The target is a protein from Pseudomonadota containing a MerR-type helix-turn-helix domain. The site is largely helical, with adjoining loops, and mixes charged, polar and hydrophobic side chains. The binder is a nanobody.

Target sequence: MTKQQFLTNAGVEVQTLEFWIEQQWLIPEQTATDMNFSDTDVARAHLIRDLKGDLGVNDEGIDVILHLVDQLHGLRRAFEQLQDDLQRPPSR

Starting nanobody: DVQLVESGGGLVQAGGSLRLSCAASGFTFSRDNMYWGRQAPGKGREWVSFIGSLGGITAYASSVKGRFTISRDNAKNTLYLQMNNLKPEDTALYYCAKEKHRYKGDGYSWGQGTQVTVSS

The predicted pose of the binder on its target:
């Protein structure tokens, strides 16, 4: 989706998006002419908004949480790959 | 530009040890999870080990667990693989890797690889 579609879907201002990209909290796909956003970018934006708005987490806390979440997702994917190499997955 | 440069491969006898290094540049190394993979001649790539961005979370293929240790030095932008009790079946081209985008599941960036050859 386009930057404009993303701002609408995520309910964020452009200055907020620019800050999140600078902090590397969001990493949209950069093309030669445009910046493209995915459904995973929208989901991540909702998480950041929930942490700030609903839980009152400061920017330093958000950075730590995103570090931990990214490690957990990477570990989950690694377990799937390492398990597939050793055993036939019965259900996945 | 992301660059991953492996080194430390070589020829070693079975039961021996090697330490691989991966020098990283062109991205914020301390924010990305890192991986070791390998490819034996005529075979597909297989994953060997995982380390989280902060260095505390690790995982291993069962074929190497207890013999290999993944580590990282975020101050030096370097990933390591300590390989002990090497076996001929460990012979492969070893690659370090990172996910292209750490939360998107959209593929990997790979190094050029370093050859490890274990003679019996």
């Amino acid at each position: 989706m386009t930057k404009q579609q993303f701002l609408t879907n995520a309910g964020v201002e452009v200055q907020t998006l620019e800050f999140w990209i600078e902090q590397q909290w969001l990493i949209p796909e950069q093309t030669a002419t445009d910046m493209n956003f995915s459904d995973t970018d929208v989901a991540r934006a909702h998480l950041i908004r929930d942490l700030k708005g609903d839980l009152g987490v400061n920017d330093e806390g958000i950075d730590v949480i995103l570090h931990l979440v990214d490690q957990l997702h990477g570990l989950r994917r690694a377990f799937e790959q390492l398990q597939d190499d050793l055993q036939r997955p019965p259900s996945r | 530009d992301v660059q991953l440069v492996e080194s430390g491969g070589g020829l070693v006898q079975a039961g021996g040890s090697l330490r691989l290094s991966c020098a990283a540049s062109g991205f914020t190394f301390s924010r990305d999870n890192m991986y070791w993979g390998r490819q034996a001649p005529g075979k597909g790539r297989e994953w060997v080990s995982f380390i989280g961005s902060l260095g505390g979370i690790t995982a291993y293929a069962s074929s190497v667990k207890g013999r290999f240790t993944i580590s990282r030095d975020n101050a030096k932008n370097t990933l390591y693989l300590q390989m002990n009790n090497l076996k001929p079946e460990d012979t492969a081209l070893y690659y370090c890797a990172k996910e292209k985008h750490r939360y998107k599941g959209d593929g990997y960036s790979w190094g050029q690889g370093t050859q490890v050859t274990v003679s019996s």

All structures and binding effects described here are computed predictions, and none has been measured. Residues are numbered sequentially along each chain, without an antibody numbering scheme. Each mutant is compared with the parent sequence, meaning the best design up to that point.

In the starting model, CDR1 reaches target Gln24, Asp63, His67 and Asp70, while CDR2 lies along the target helix from His67 to Ala78. CDR3 meets the target loop around Ile27, together with Asp41, Arg44 and Arg77.

## Mutant 1: S53G

S53G, in CDR2, has an essentially neutral predicted effect and is not kept. Binder Ser53 hydrogen-bonds to target Gln71 through its backbone, whereas glycine only grazes that residue. Neither this bond nor the serine side chain seems essential here.

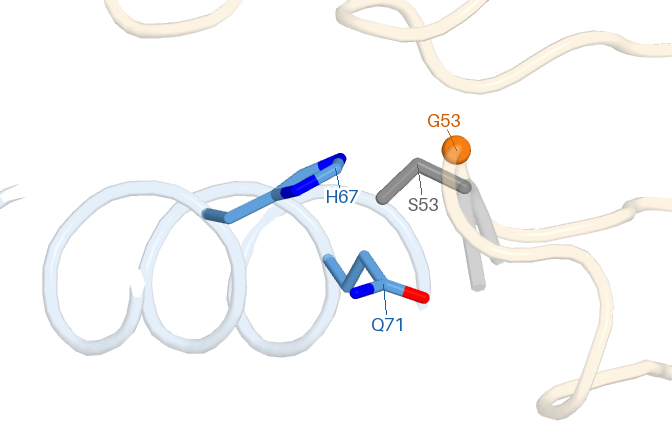
S53G beside target His67 and Gln71, with the old side chain in gray, the new one in orange and target residues in blue. These views use one predicted model apiece and draw its polar contacts as dashes; some don't hold up in repeat predictions, and the text doesn't count them.

## Mutant 2: Y103E

Y103E, in CDR3, is predicted to destabilize the complex. The tyrosine rests against target Leu26, Ile27, Asp41 and Arg44, hydrogen-bonding to Asp41 and the Ile27 backbone. Glutamate keeps the backbone bond and the Arg44 contact, but gives up the other packing and puts a negative charge beside Asp41. Lost surface and charge repulsion probably both contribute, and the tyrosine stays.

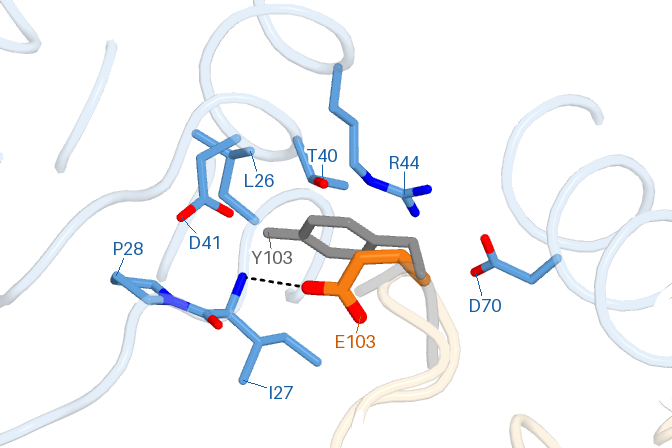
Y103E with target Leu26, Ile27, Asp41 and Arg44.

## Mutant 3: R31K

The CDR1 replacement R31K leaves predicted stability about where it was. Arginine forms a salt bridge with target Asp63 and both touches and hydrogen-bonds to His67. Lysine preserves the bridge and the His67 contact, trading the hydrogen bond for one to the target Gln23 backbone and adding contact with Gln24. Either long, positive side chain appears to serve, and arginine is retained.

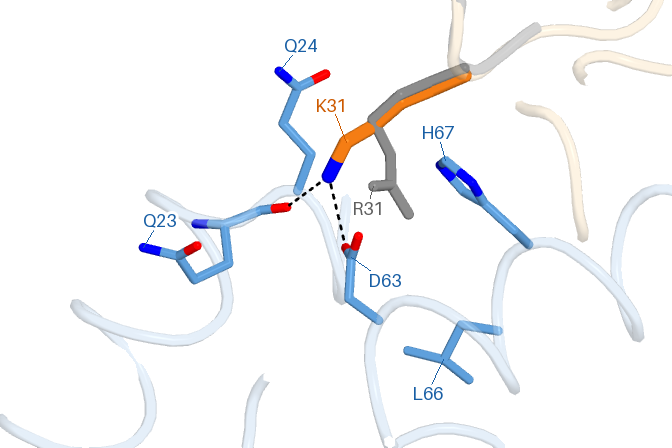
R31K among target Gln23, Gln24, Asp63 and His67.

## Mutant 4: L54W

For L54W, in CDR2, the predicted effect is positive. Leucine lies against target His67 and Gln71, with a backbone hydrogen bond to the latter. Tryptophan keeps these interactions, extends to target Leu68 and hydrogen-bonds to His67. Nearby, binder Ser53 engages target Gln71 more fully, and binder Arg31 gains contact with target Gln24. The larger indole may cover the helix better, though the adjustments around it could also matter. L54W enters the parent sequence.

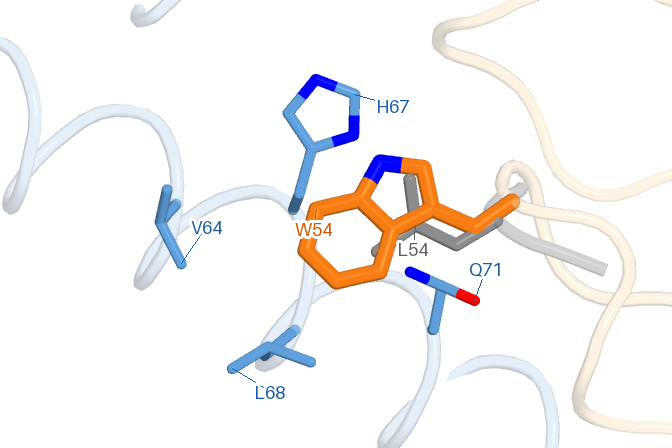
L54W against target Val64, His67, Leu68 and Gln71.

## Mutant 5: Y103R

Y103R is predicted to destabilize the complex severely and is discarded. Where tyrosine is closely packed and hydrogen-bonded, arginine only brushes target Ile27, Ser38, Asp41 and Arg77. The disruption spreads along CDR3: binder His101 loses target Ile27, and binder Arg102 loses its contact with target Asp70 and its backbone bond to Arg77. A positive charge might seem suited to target Asp41, but a flexible arginine apparently cannot seat the loop as the ring does.

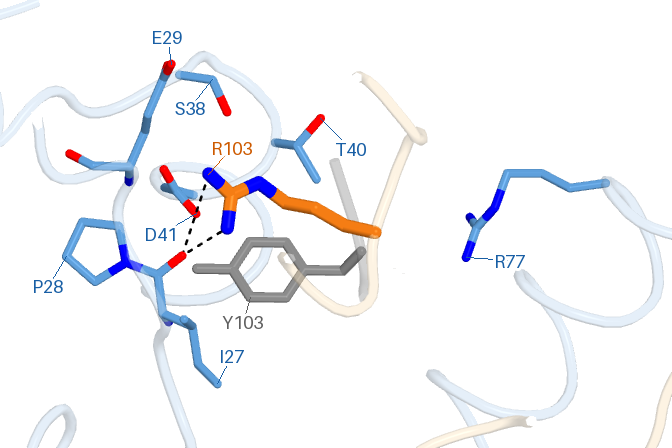
Y103R with target Ile27, Ser38, Asp41 and Arg77.

## Mutant 6: I57V

Little changes in the prediction with I57V, in CDR2. Isoleucine touches target Gln71 and Leu75, while valine, one carbon shorter, reaches only Leu75. The contact with Gln71 therefore looks dispensable. The parent sequence keeps isoleucine.

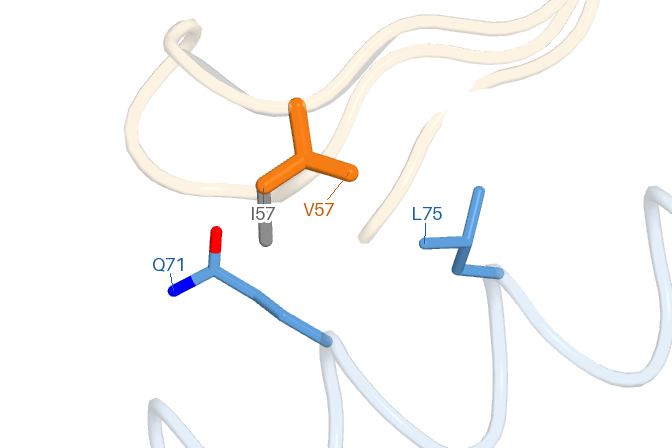
I57V next to target Gln71 and Leu75.

## Mutant 7: Y108Q

The predicted effect of Y108Q, late in CDR3, is neutral. The tyrosine has no persistent target contact in this parent, and glutamine only skims target Gln81. Elsewhere, binder Tyr35 gains contact with target Ala78 as binder His101 loses target Ile27. The position seems peripheral, and the replacement is not adopted.

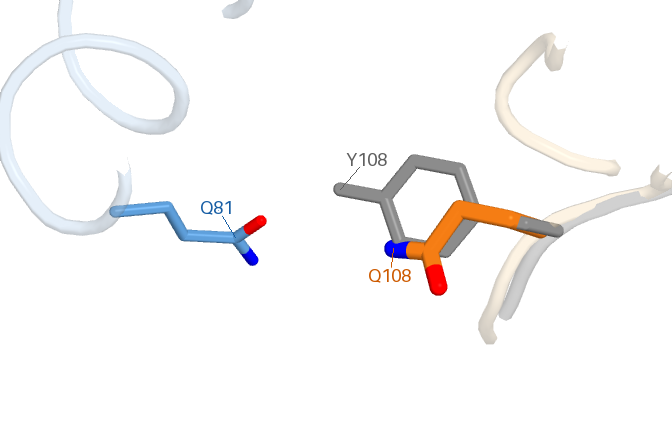
Y108Q near target Gln81.

## Mutant 8: Y103K

Y103K has a negative predicted effect. Lysine retains the hydrogen bond to the target Ile27 backbone and forms a salt bridge with Asp41, but the ring's packing disappears. Although neighbouring CDR3 residues pick up contacts, binder Arg102 again loses its hold on target Asp70 and Arg77. Charge pairing seems a poor exchange for aromatic surface here, so tyrosine remains.

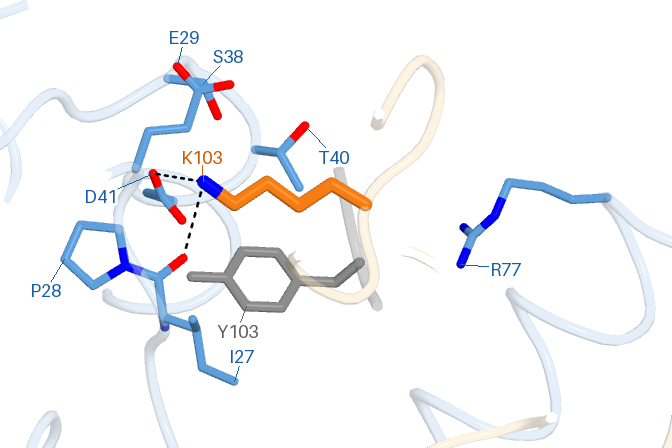
Y103K with target Ile27, Glu29, Asp41 and Arg77.

## Mutant 9: R102K

R102K, in CDR3, is predicted to destabilize the complex. Lysine keeps the contact with target Asp70 and the bond from its own backbone to Arg77. It lacks arginine's hydrogen bond to the target Gln24 backbone and its contact with Ile27. Since the charge is unchanged, the reach and hydrogen-bonding capacity of the flat guanidinium group probably make the difference. Arginine stays.

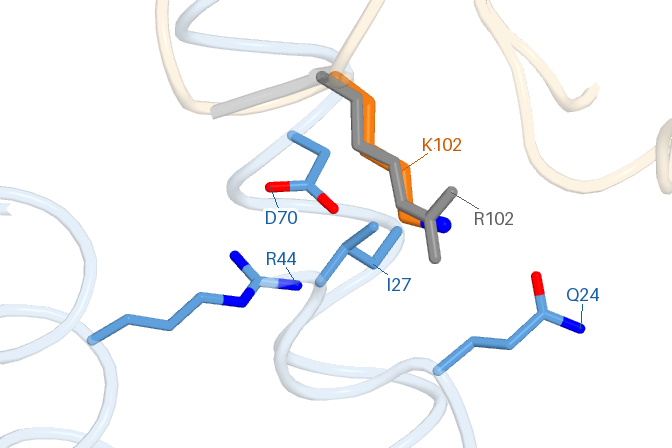
R102K among target Gln24, Ile27, Arg44 and Asp70.

## Mutant 10: W54Y

With W54Y, the predicted effect is negative, and tryptophan is retained. Tyrosine reproduces the contacts with target His67, Leu68 and Gln71, hydrogen bonds included. Binder Ser53 loses a hydrogen bond to target Gln71, while binder Asn33 gains contact with it. These small shifts do not clearly explain the result.

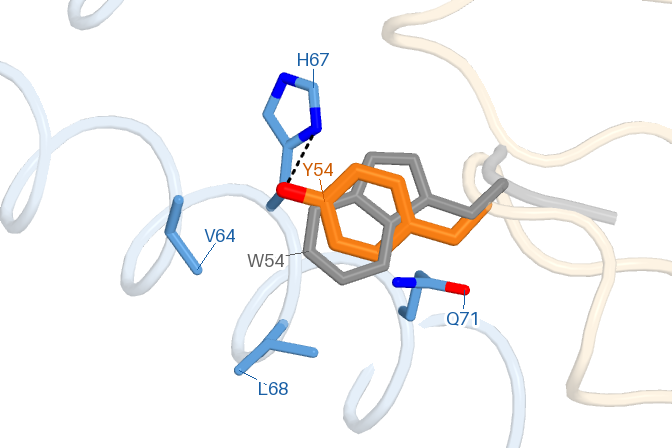
W54Y against target Val64, His67, Leu68 and Gln71.

## Mutant 11: H101N

The CDR3 replacement H101N is predicted to stabilize the complex. Histidine simply leans on target Ile27, whereas asparagine hydrogen-bonds to that residue's backbone. Binder Tyr103 and Lys104 both gain contact with target Thr40 as well. A small amide is a good partner for exposed loop backbone, and it may let CDR3 settle closer. H101N joins L54W in the parent sequence.

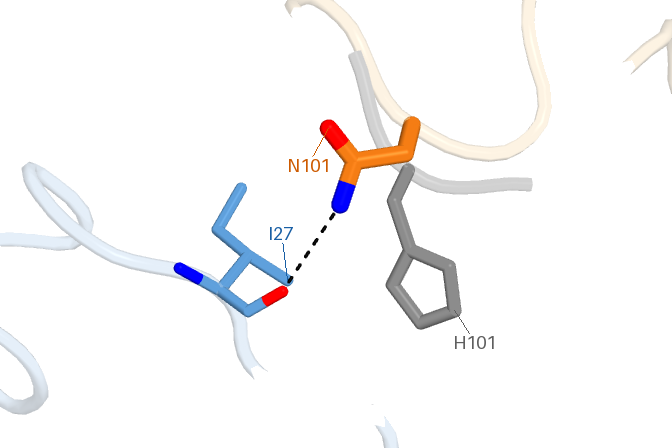
H101N beside target Ile27.

## Mutant 12: Y103G

Y103G has a strongly negative predicted effect and is dropped. Removing the side chain abolishes the packing against target Leu26, Ile27 and Arg44, and the hydrogen bonds to Ile27 and Asp41 go too, leaving a faint contact with Thr40. Binder Asn101 also loses its bond to target Ile27, and binder Lys104 parts from target Thr40. This suggests that the tyrosine supports its neighbours as well as gripping the target itself.

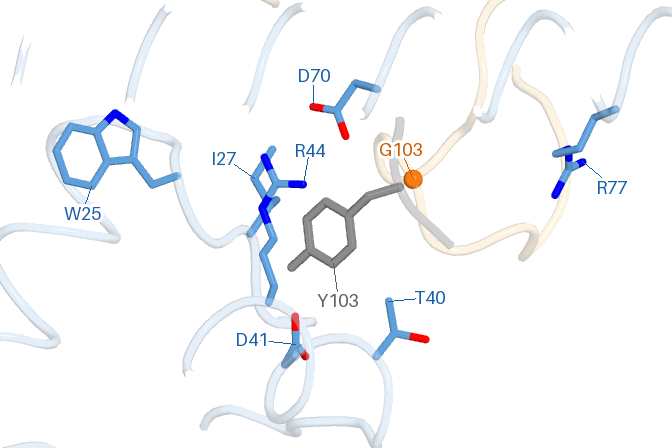
Y103G with target Ile27, Thr40, Asp41 and Arg44.

## Mutant 13: W54L

Restoring leucine with W54L makes no appreciable predicted difference. Leucine gives up tryptophan's contacts with target Val64 and Leu68 and the hydrogen bond to His67, but the backbones of binder residues 53 and 54 now bond to target Gln71. Those bonds may compensate. The earlier advantage of tryptophan is not reproduced in this background, though it remains in the parent sequence.

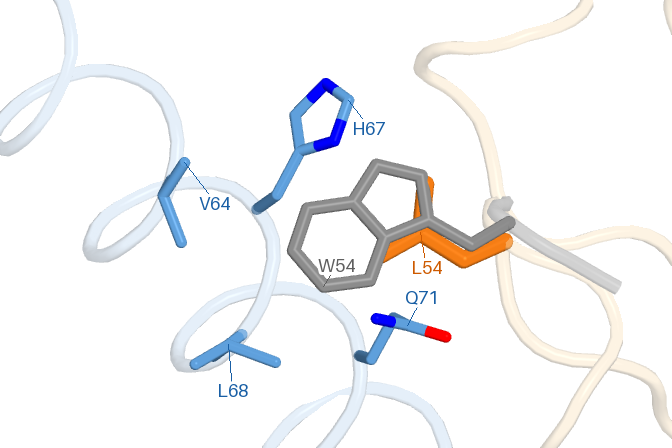
W54L against target Val64, His67, Leu68 and Gln71.

## Mutant 14: N33D

N33D, in CDR1, is predicted to destabilize the complex. Asparagine hydrogen-bonds to the backbone of target Asp70, while aspartate merely touches Gln71. Binder Trp54 and Ile57 also lose their packing against target Gln71. Aspartate has nearly the same shape but cannot donate a hydrogen bond to a backbone carbonyl, and its charge may be unwelcome near target Asp70. Asparagine is kept.

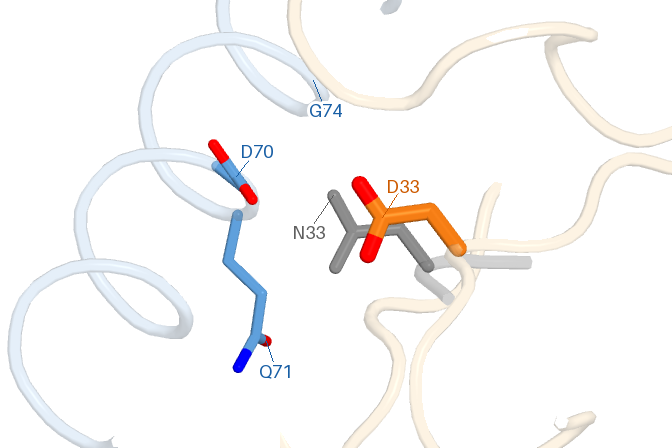
N33D near target Asp70, Gln71 and Gly74.

## Mutant 15: F50W

A positive predicted effect follows F50W, in CDR2. Both rings lie over target Gly74, Leu75 and Ala78, and the only other change is the loss of a hydrogen bond that binder Tyr108 makes to target Gln81 in this parent. No new partner accounts for the gain. Glycine and alanine leave a shallow patch on a helix, however, and the broader indole plausibly covers it more completely. F50W is carried forward with L54W and H101N.

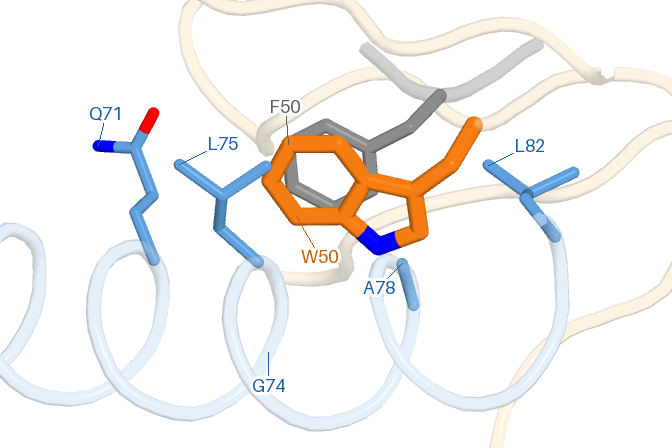
F50W over target Gly74, Leu75 and Ala78.

## Mutant 16: S53R

S53R is predicted to destabilize the complex greatly. Serine sits against target Gln71. Arginine makes a backbone hydrogen bond there and stretches to target His67, touching it and hydrogen-bonding to it. Meanwhile binder Arg31 loses its interactions with target His67 and Gln24. The new arginine appears to displace the existing one, perhaps through both crowding and like charge, so serine stays.

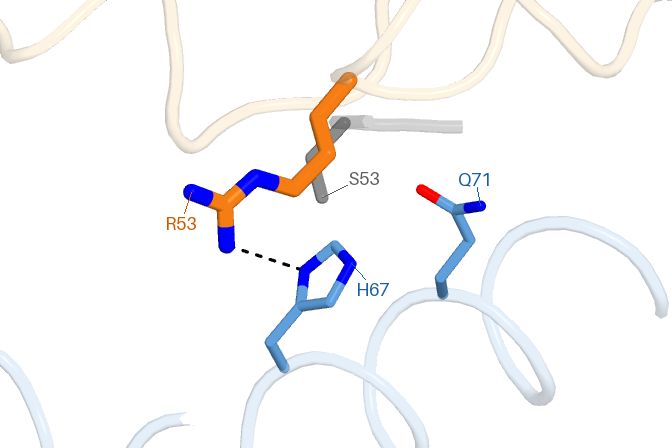
S53R beside target His67 and Gln71.

## Mutant 17: W54N

The prediction for W54N is about level with the parent sequence, which stays as it is. Asparagine forfeits tryptophan's interactions with target His67 and Leu68 and scarcely reaches Gln71. Binder Arg31 and Ser53 lose contacts too. The contacts do not explain this tolerance, which argues against treating binder Trp54 as an indispensable anchor.

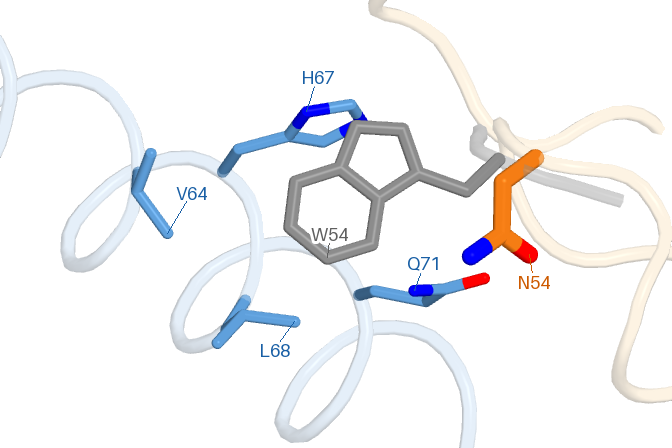
W54N with target Val64, His67, Leu68 and Gln71.

## Mutant 18: K104Y

For K104Y, in CDR3, the predicted effect is negative. Tyrosine maintains lysine's contact with target Thr40 but cannot form its salt bridge to Asp41. Binder Arg102 gains a salt bridge with target Asp70 while losing a hydrogen bond to Gln24. The missing charge pair with target Asp41 is the likeliest cost, and lysine is retained.

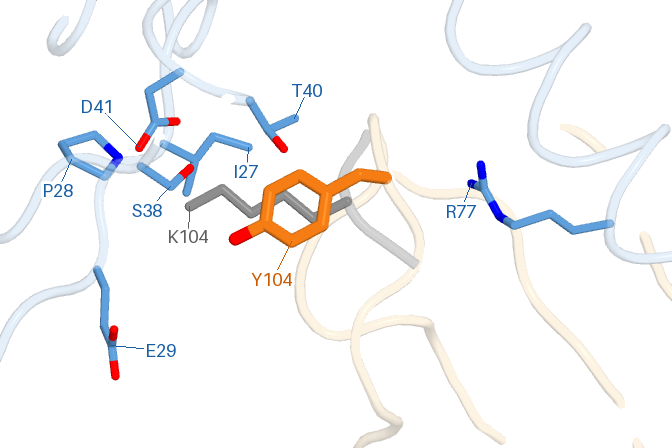
K104Y among target Ile27, Glu29, Thr40 and Asp41.

## Mutant 19: R102N

R102N is predicted to destabilize the complex and is not kept. Asparagine still touches target Asp70 and bonds through its backbone to Arg77, but loses the hydrogen bonds to Gln24 and the contact with Ile27. As with lysine, the replacement apparently fails to span the gap between the target's helix and loop.

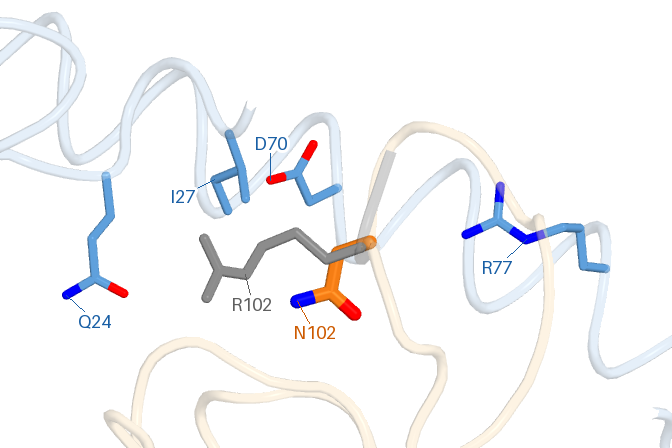
R102N among target Gln24, Ile27, Asp70 and Arg77.

## The final design

The best design is F50W+L54W+H101N. It is predicted to form a far more favourable complex than the starting nanobody, and its interface is modelled with confidence.

Final nanobody: DVQLVESGGGLVQAGGSLRLSCAASGFTFSRDNMYWGRQAPGKGREWVSWIGSWGGITAYASSVKGRFTISRDNAKNTLYLQMNNLKPEDTALYYCAKEKNRYKGDGYSWGQGTQVTVSS

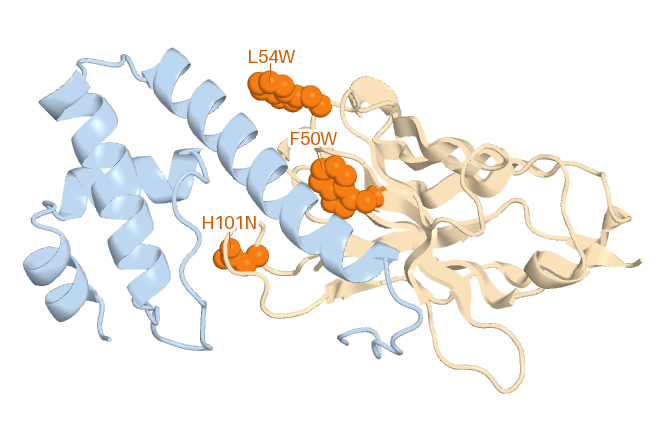
The whole final complex, with the target in pale blue, the binder in pale orange and the side chains of F50W+L54W+H101N as orange spheres.

## What this target wants from a binder

The predictions favour a CDR3 fitted closely to the target's Gln24–Ile27 loop and Asp41. Binder position 103 calls for tyrosine, which combines aromatic packing with hydrogen bonding. Around it, the models prefer a small amide at 101 for the target Ile27 backbone, arginine at 102 to link target Gln24 and Asp70, and lysine at 104 to pair with target Asp41.

Along the target helix, they favour a broad aromatic at binder position 50, covering target Gly74, Leu75 and Ala78, and a neutral hydrogen-bond donor at binder position 33. Elsewhere on the binder, position 31 accepts arginine or lysine, 57 isoleucine or valine, 53 serine or glycine, and 108 tyrosine or glutamine. Tryptophan at 54 is a less certain preference: it helps initially and outperforms tyrosine, yet leucine and asparagine match it in later backgrounds.

The binder changes most strongly disfavoured are arginine or glycine at 103 and arginine at 53. The predictions also argue against glutamate or lysine at 103, aspartate at 33, shortening the arginine at 102, and exchanging the positive charge at 104 for tyrosine.